# Replacements in a nanobody against a LexA family protein

The target was a LexA family protein from Bacillota, possibly a single domain of it: MFGKGTFFLLRAKGETMIEAGISPGDLVLVRKQSEAMDGDIVVALVANENTLKRYFVDKENQKIRLHPENKTMKDIIVSDYKIQGVAVKVIKNLE

The starting nanobody, numbered sequentially along the chain like the target, was: QVQLQESGGGLVQAGGSLRLSCAVSGSVSDIDVVDWYRQAPGKQRELVASLISDDLTYYADSVKGRFTITRDNAKNTVYLQMNSLKPEDTAVYYCHAEGFSLRGLRGAAEYWGQGTQVTVSS

This is the structural model for those sequences.
């Protein structure tokens, strides 16, 4: 049997991850999971808002660093967050 | 190791229907997503439909409402039912599969079928 994973689609609306090849209007396939590894692109819930960012662990301070792939934007460092899933595929909007 | 075998292509008049099949064999438990792509002469290959789960599918805008992707788990086969066909749907249709778990969170194994020709005459 194939197709055993649990997933959802997210439409990218901004340029937060533009330097990772995710443009506004692209669909991002996200595998539902509550954990992530260093360097994953995640959907994380922070302050009641979901955000798409590169995920890094700061084990010394029990925090994570959510890194936008956009050189004009700054990292978000938080300890109160929830991982909703990990991005596994981008479906490009080829208009 | 996964193999994809398409069938069901052919010549059909505009307004007609065809059902494409993609039989998935080999290490089928390693596959997470099965898609259909198409490529018309002189055009870029485009994603037509994705079967992510029985309750989550994706369709290109050009085929929404006319095409339906489904699967038969007992046969490890994915179908693309194509209704109300138009000359613009003429293309080689490719089955495509990806497994994300084989390569951890960063890698994907991907596999392609050989393609099946669909020709819609006016």
């Amino acid at each position: 049997m194939f197709g055993k994973g649990t997933f959802f689609l997210l439409r990218a609306k901004g340029e937060t991850m533009i330097e990772a090849g995710i443009s506004p209007g692209d669909l991002v396939l996200v595998r539902k999971q509550s954990e992530a590894m260093d360097g994953d692109i995640v959907v994380a819930l922070v302050a009641n808002e979901n955000t798409l960012k590169r995920y890094f662990v700061d084990k010394e301070n029990q925090k994570i660093r959510l890194h936008p792939e956009n050189k004009t934007m700054k990292d978000i460092i938080v300890s109160d967050y929830k991982i909703q899933g990990v991005a596994v595929k981008v479906i490009k909007n080829l208009e | 190791q996964v193999q994809l075998q398409e069938s069901g292509g052919g010549l059909v008049q505009a307004g007609g229907s065809l059902r494409l099949s993609c039989a998935v064999s080999g290490s089928v438990s390693d596959i997470d997503v099965v898609d259909w792509y198409r490529q018309a002469p002189g055009k870029q290959r485009e994603l037509v439909a994705s079967l992510i789960s029985d309750d989550l599918t994706y369709y290109a805008d050009s085929v929404k409402g006319r095409f339906t992707i489904t699967r038969d788990n007992a046969k490890n086969t994915v179908y693309l039912q194509m209704n109300s066909l138009k000359p613009e749907d003429t293309a080689v249709y490719y089955c495509h599969a990806e497994g994300f778990s084989l390569r951890g969170l960063r890698g994907a194994a991907e596999y392609w079928g050989q393609g099946t020709q669909v020709t819609v005459s006016s």

All the structures and changes in binding that follow were computed, and none was measured.

## F100Y

The F100Y variant was predicted to bind about as well as the current lead, our starting design. In CDR3, F100 lay against the target's F7, L29, V88 and K89. Tyrosine kept the first three and gained a backbone hydrogen bond to target R31, while binder R71 lost its hydrogen bond to the backbone of target F2. Either aromatic ring seemed to suit this largely hydrophobic patch, and phenylalanine stayed.

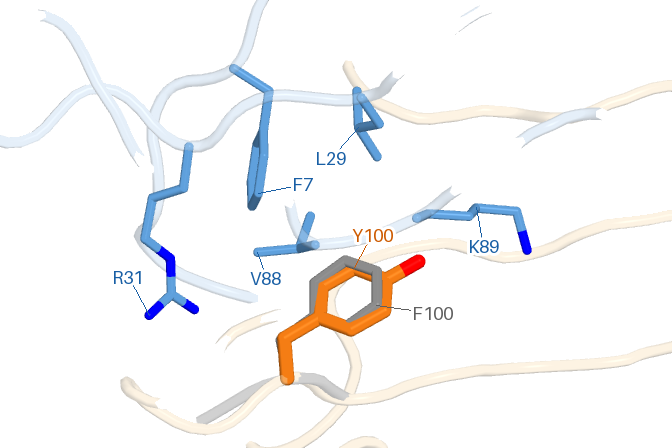
F100Y is shown near target F7, L29, R31, V88 and K89, with the old side chain gray, the new one orange and target residues blue. Each close-up shows one of several predicted models, with close polar atoms joined by dashes; the description keeps to bonds found in a majority of the models.

## D32W

Carrying D32W, the binder was expected to bind far more weakly than the current lead. The CDR1 aspartate had rested against target F7, but with tryptophan there was no reliable placement of the binder. Perhaps the large indole did not fit, although we had no contacts to check that against.

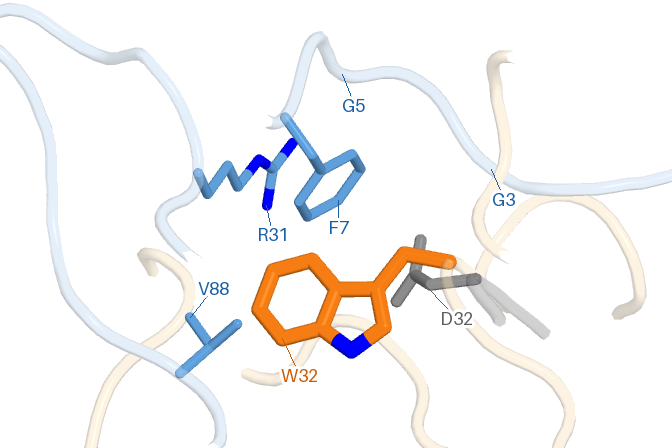
D32W is shown near target G3, G5, F7, R31 and V88.

## V28T

Judged against the current lead, V28T conferred little change in predicted binding. This CDR1 valine only grazed the target's M1 and F2. Threonine, similar in size but polar, lay against M1 and hydrogen-bonded to its backbone. Binder N76 also reached M1, while binder R71 lost its hydrogen bond to target F2. These shifts may have cancelled out, and the lead stood.

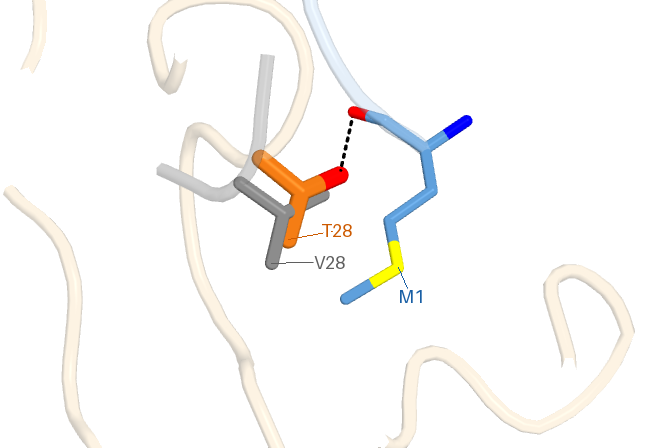
V28T is shown beside target M1.

## F100L+G107I

For F100L+G107I, the model gave weaker binding than the current lead. Leucine kept the target's F7 and V88 but let go of L29 and K89. Position 107, also in CDR3, made no lasting contact as either residue, though binder L105 now met target I41 and V90. Poorer coverage by leucine was a plausible cause, but we could not separate the two replacements.

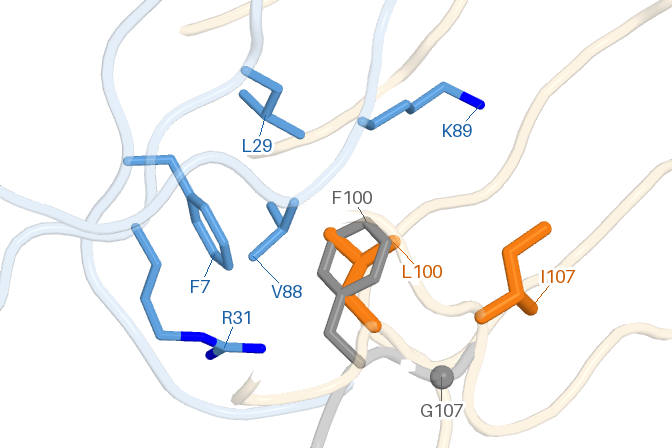
F100L+G107I is shown with target F7, L29, R31, V88 and K89.

## I52M

The I52M variant was a better predicted binder than the current lead. In CDR2, isoleucine had touched the target's F7, L9 and L29. Methionine gave up L9, and binder R71 lost its hydrogen bond to target F2. But look at the neighbors: binder S53 now met target G3, and binder D54 met target T6 and hydrogen-bonded to the backbone of F7. The flexible, unbranched methionine may have let the whole loop settle closer. This became the current lead.

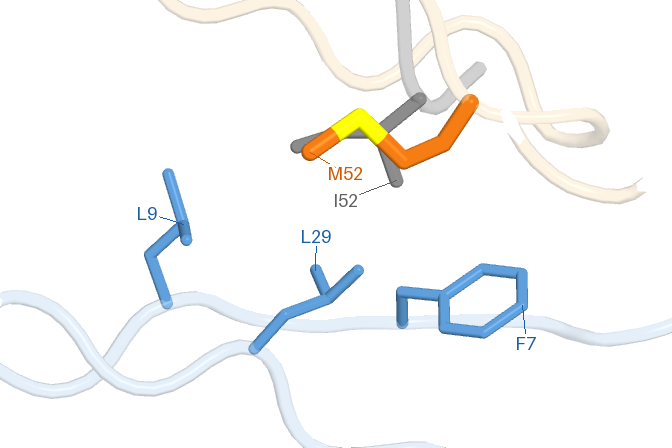
I52M is shown with target F7, L9 and L29.

## S53I

With S53I, modelled binding fell far below that of the current lead. The CDR2 serine had touched target G3 and hydrogen-bonded to the backbone of G5. Isoleucine lost that bond and spread across the target's F2, G3, K4 and F7. Elsewhere, binder R103 gained a salt bridge with target D40, and binder R71 left target M1. The extra contacts at 53 may really have meant crowding.

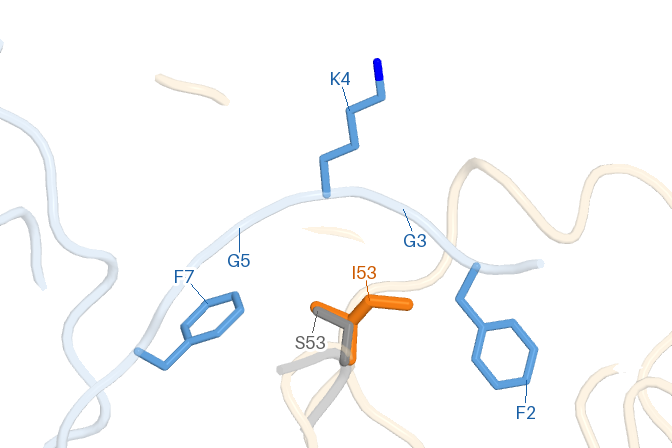
S53I is shown with target F2, G3, K4, G5 and F7.

## D54G+F100Q

Against the current lead, D54G+F100Q greatly diminished predicted binding, and the complex had no dependable arrangement. Glycine removed a CDR2 side chain that had lain against target T6 and F7, at the position bonded to the F7 backbone. Glutamine put a polar amide where the CDR3 ring had covered hydrophobic surface. Either could have been responsible.

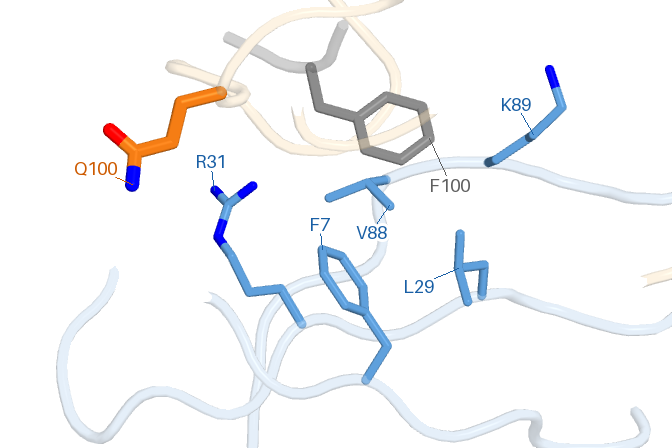
F100Q is shown near target F7, L29, R31, V88 and K89.

## S53A

The prediction for S53A was binding essentially unaltered from the current lead. Alanine touched target F2, giving up the G3 contact and the G5 hydrogen bond, while binder L105 reached target V90. So that bond appeared dispensable, and isoleucine's problem was more likely its bulk. Serine stayed.

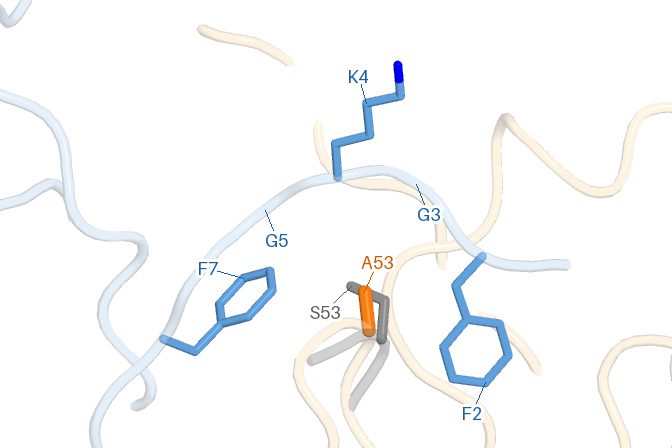
S53A is shown near target F2, G3, K4, G5 and F7.

## V28T+G99K

The V28T+G99K variant was computed to be a better binder than the current lead. Where valine had brushed target F2, threonine sat against M1, and binder V24 joined it there as binder R71 withdrew. Position 99 in CDR3 had no steady contact before or after, yet further along that loop R103 gained a salt bridge with target D40 and L105 met target V90.

Lysine might have shaped the loop indirectly. Remember, though, that V28T alone had been neutral only in the design without I52M, and G99K was never tried alone, so neither could take the credit. Both joined I52M in the current lead.

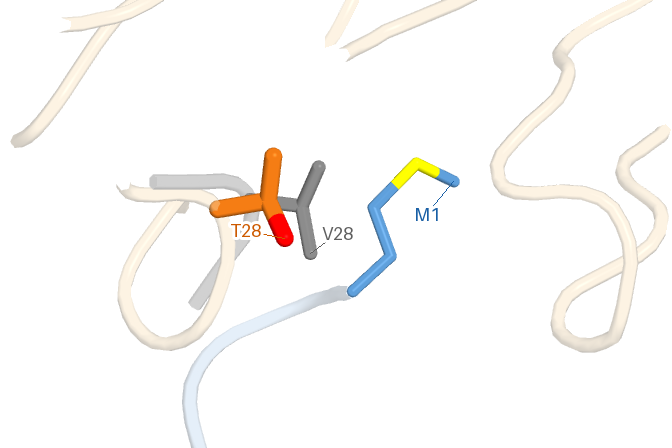
V28T is shown against target M1.

## S53N+F100V

Carrying S53N+F100V, the binder was severely impaired in predicted binding relative to the current lead, and could not be placed with confidence. Asparagine enlarged the CDR2 residue beside the target's F2, G3 and G5, while valine shrank the CDR3 residue covering F7, L29, V88 and K89. Crowding at one site, a gap at the other, or both could have explained it.

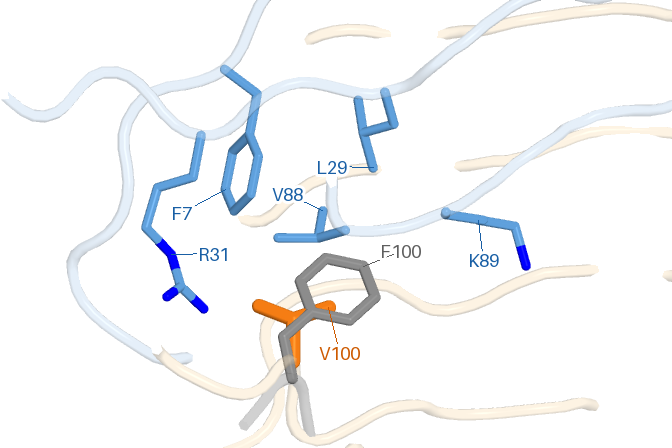
F100V is shown near target F7, L29, R31, V88 and K89.

## F100R

Judged against the current lead, F100R conferred much weaker modelled binding. Arginine abandoned the ring's whole patch and touched only target R31. Binder R103 also lost target M37 and D40, although binder D32 gained a salt bridge with target R31. Here we had a single replacement, and it suggested that a charged side chain was a poor cover for this hydrophobic surface.

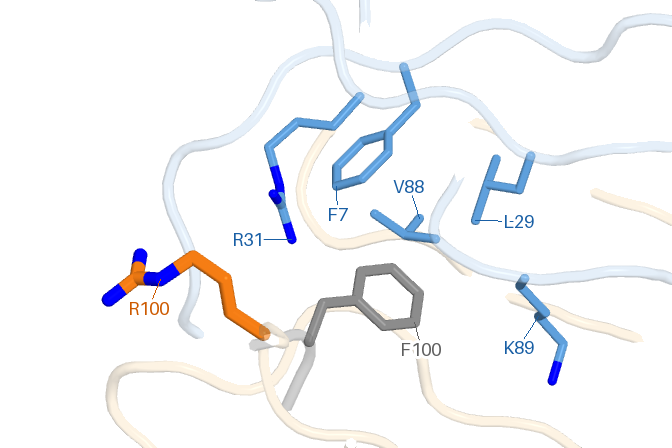
F100R is shown with target F7, L29, R31, V88 and K89.

## S53Y

For S53Y, the model returned far poorer binding than the current lead. Tyrosine kept the target's F2 and G3, added K4 and lost the hydrogen bond to G5. Since alanine had done without that bond, the likelier trouble was a large ring pressed against the target's N-terminal loop.

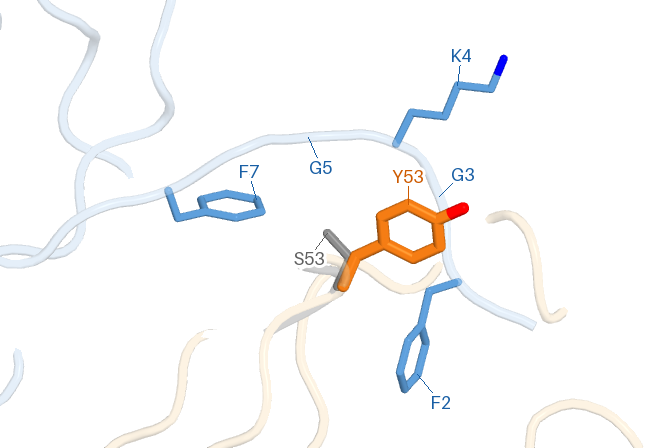
S53Y is shown with target F2, G3, K4, G5 and F7.

## D35N+F100H

The D35N+F100H variant was a far worse predicted binder than the current lead. In CDR1, D35 had formed a salt bridge with target K89, which neutral asparagine scarcely reached. Histidine left the hydrophobic patch to touch and hydrogen-bond with target R31. Aromatic character alone thus seemed insufficient to hold that patch, but we could not divide the cost between the two losses.

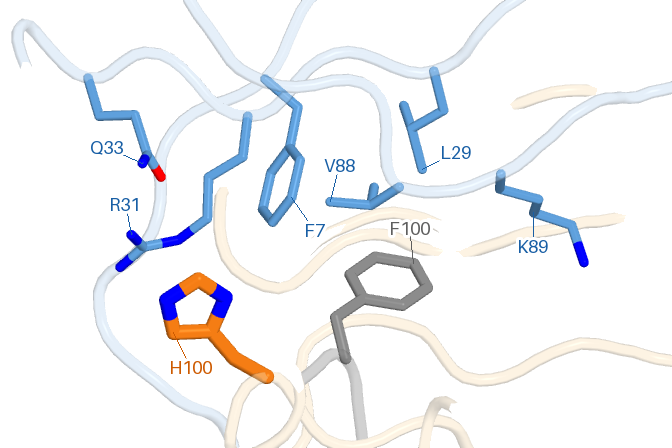
F100H is shown with target F7, L29, R31, Q33, V88 and K89.

## S53T

With S53T, the binder was expected to bind less well than the current lead. Threonine touched target F2 through G5 as well as F7, and its hydrogen bond went to the backbone of G3 instead of G5. Binder D32 lost its contact with target F7. Even one added methyl group seemed too much, though the penalty was milder than with isoleucine or tyrosine.

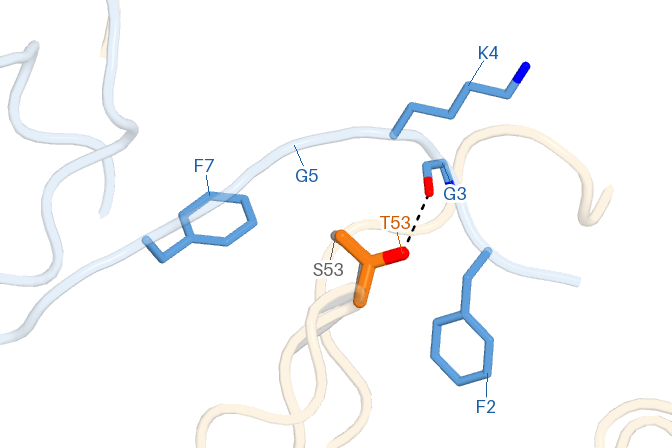
S53T is shown with target F2, G3, K4, G5 and F7.

## I31E

Compared with the current lead, I31E sharply diminished computed binding and left no trustworthy model of the complex. This CDR1 isoleucine had made a main-chain hydrogen bond with target G3. Glutamate has the same backbone, so that contact did not explain the result. Possibly the hydrophobic side chain had helped hold the loop in shape.

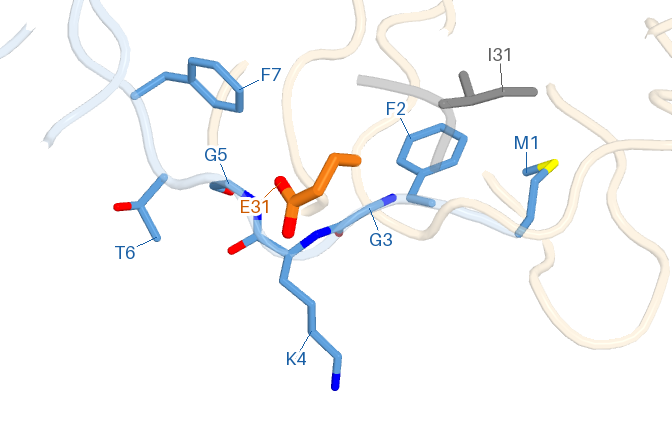
I31E, laid onto the earlier design's pose, is shown near target M1, F2, G3, K4, G5, T6 and F7.

## G104L

The model's verdict on G104L was weaker binding than the current lead. This CDR3 glycine had skimmed the target's R31, V86, A87 and V88, and leucine skimmed only the last two. Two main-chain hydrogen bonds disappeared, from binder L105 to target A87 and from binder S29 to target G3. Glycine may have allowed a turn that aligned CDR3 with the target's strand.

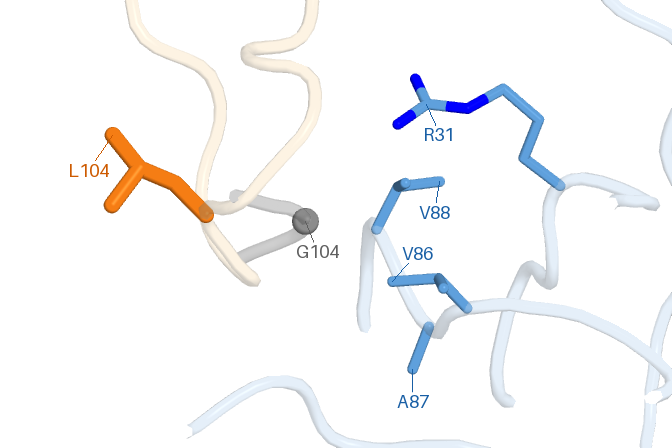
G104L is shown near target R31, V86, A87 and V88.

## The overall best design

The best design carried V28T+I52M+G99K and was predicted, with a confidently modelled interface, to bind far better than the start: QVQLQESGGGLVQAGGSLRLSCAVSGSTSDIDVVDWYRQAPGKQRELVASLMSDDLTYYADSVKGRFTITRDNAKNTVYLQMNSLKPEDTAVYYCHAEKFSLRGLRGAAEYWGQGTQVTVSS

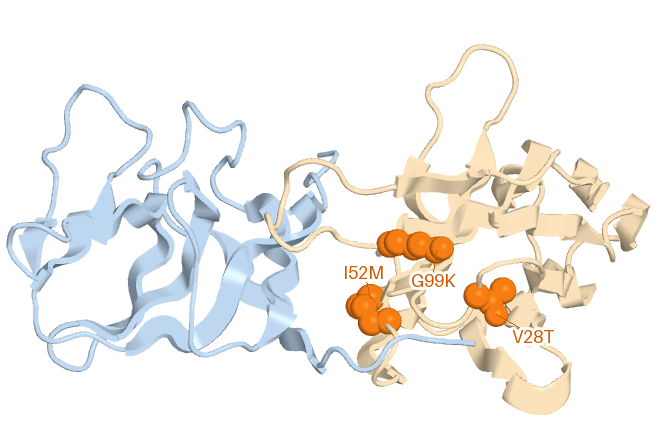
The whole final complex is shown with the target pale blue, the binder pale orange and the side chains that differ from the start as orange spheres.

## What this target wants from a binder

The predictions favored covering the target's hydrophobic strands while following its N-terminal loop closely. On the strands, binder position 100 did best as phenylalanine, over target F7, L29, V88 and K89, or as tyrosine. Methionine at 52 was preferred to isoleucine beside target F7 and L29. Binder L47, L56, Y58 and L105 extended this cover, though they were never varied.

Along the target's N-terminal segment, binder V34, L51, R71 and V78 surrounded F2, T28 lay against M1, S29 and I31 bonded to the G3 backbone, and D54 bonded to the F7 backbone. Here the predictions favored a small residue at binder position 53, serine or alanine. Salt bridges completed the interface, from binder D35 and E98 to target K89 and from binder R103 to target D40, although none was tested in isolation. T28 and K99 were favored as a pair.

In the binder, the predictions argued against anything larger than serine at 53, tryptophan at 32, glutamate at 31, leucine in place of G104, and arginine at 100. Smaller or more polar residues at 100 also fared poorly, but always alongside another replacement. Extra contacts at one position were no guarantee of better predicted binding; what seemed to count was how well the surrounding loop could sit against the target.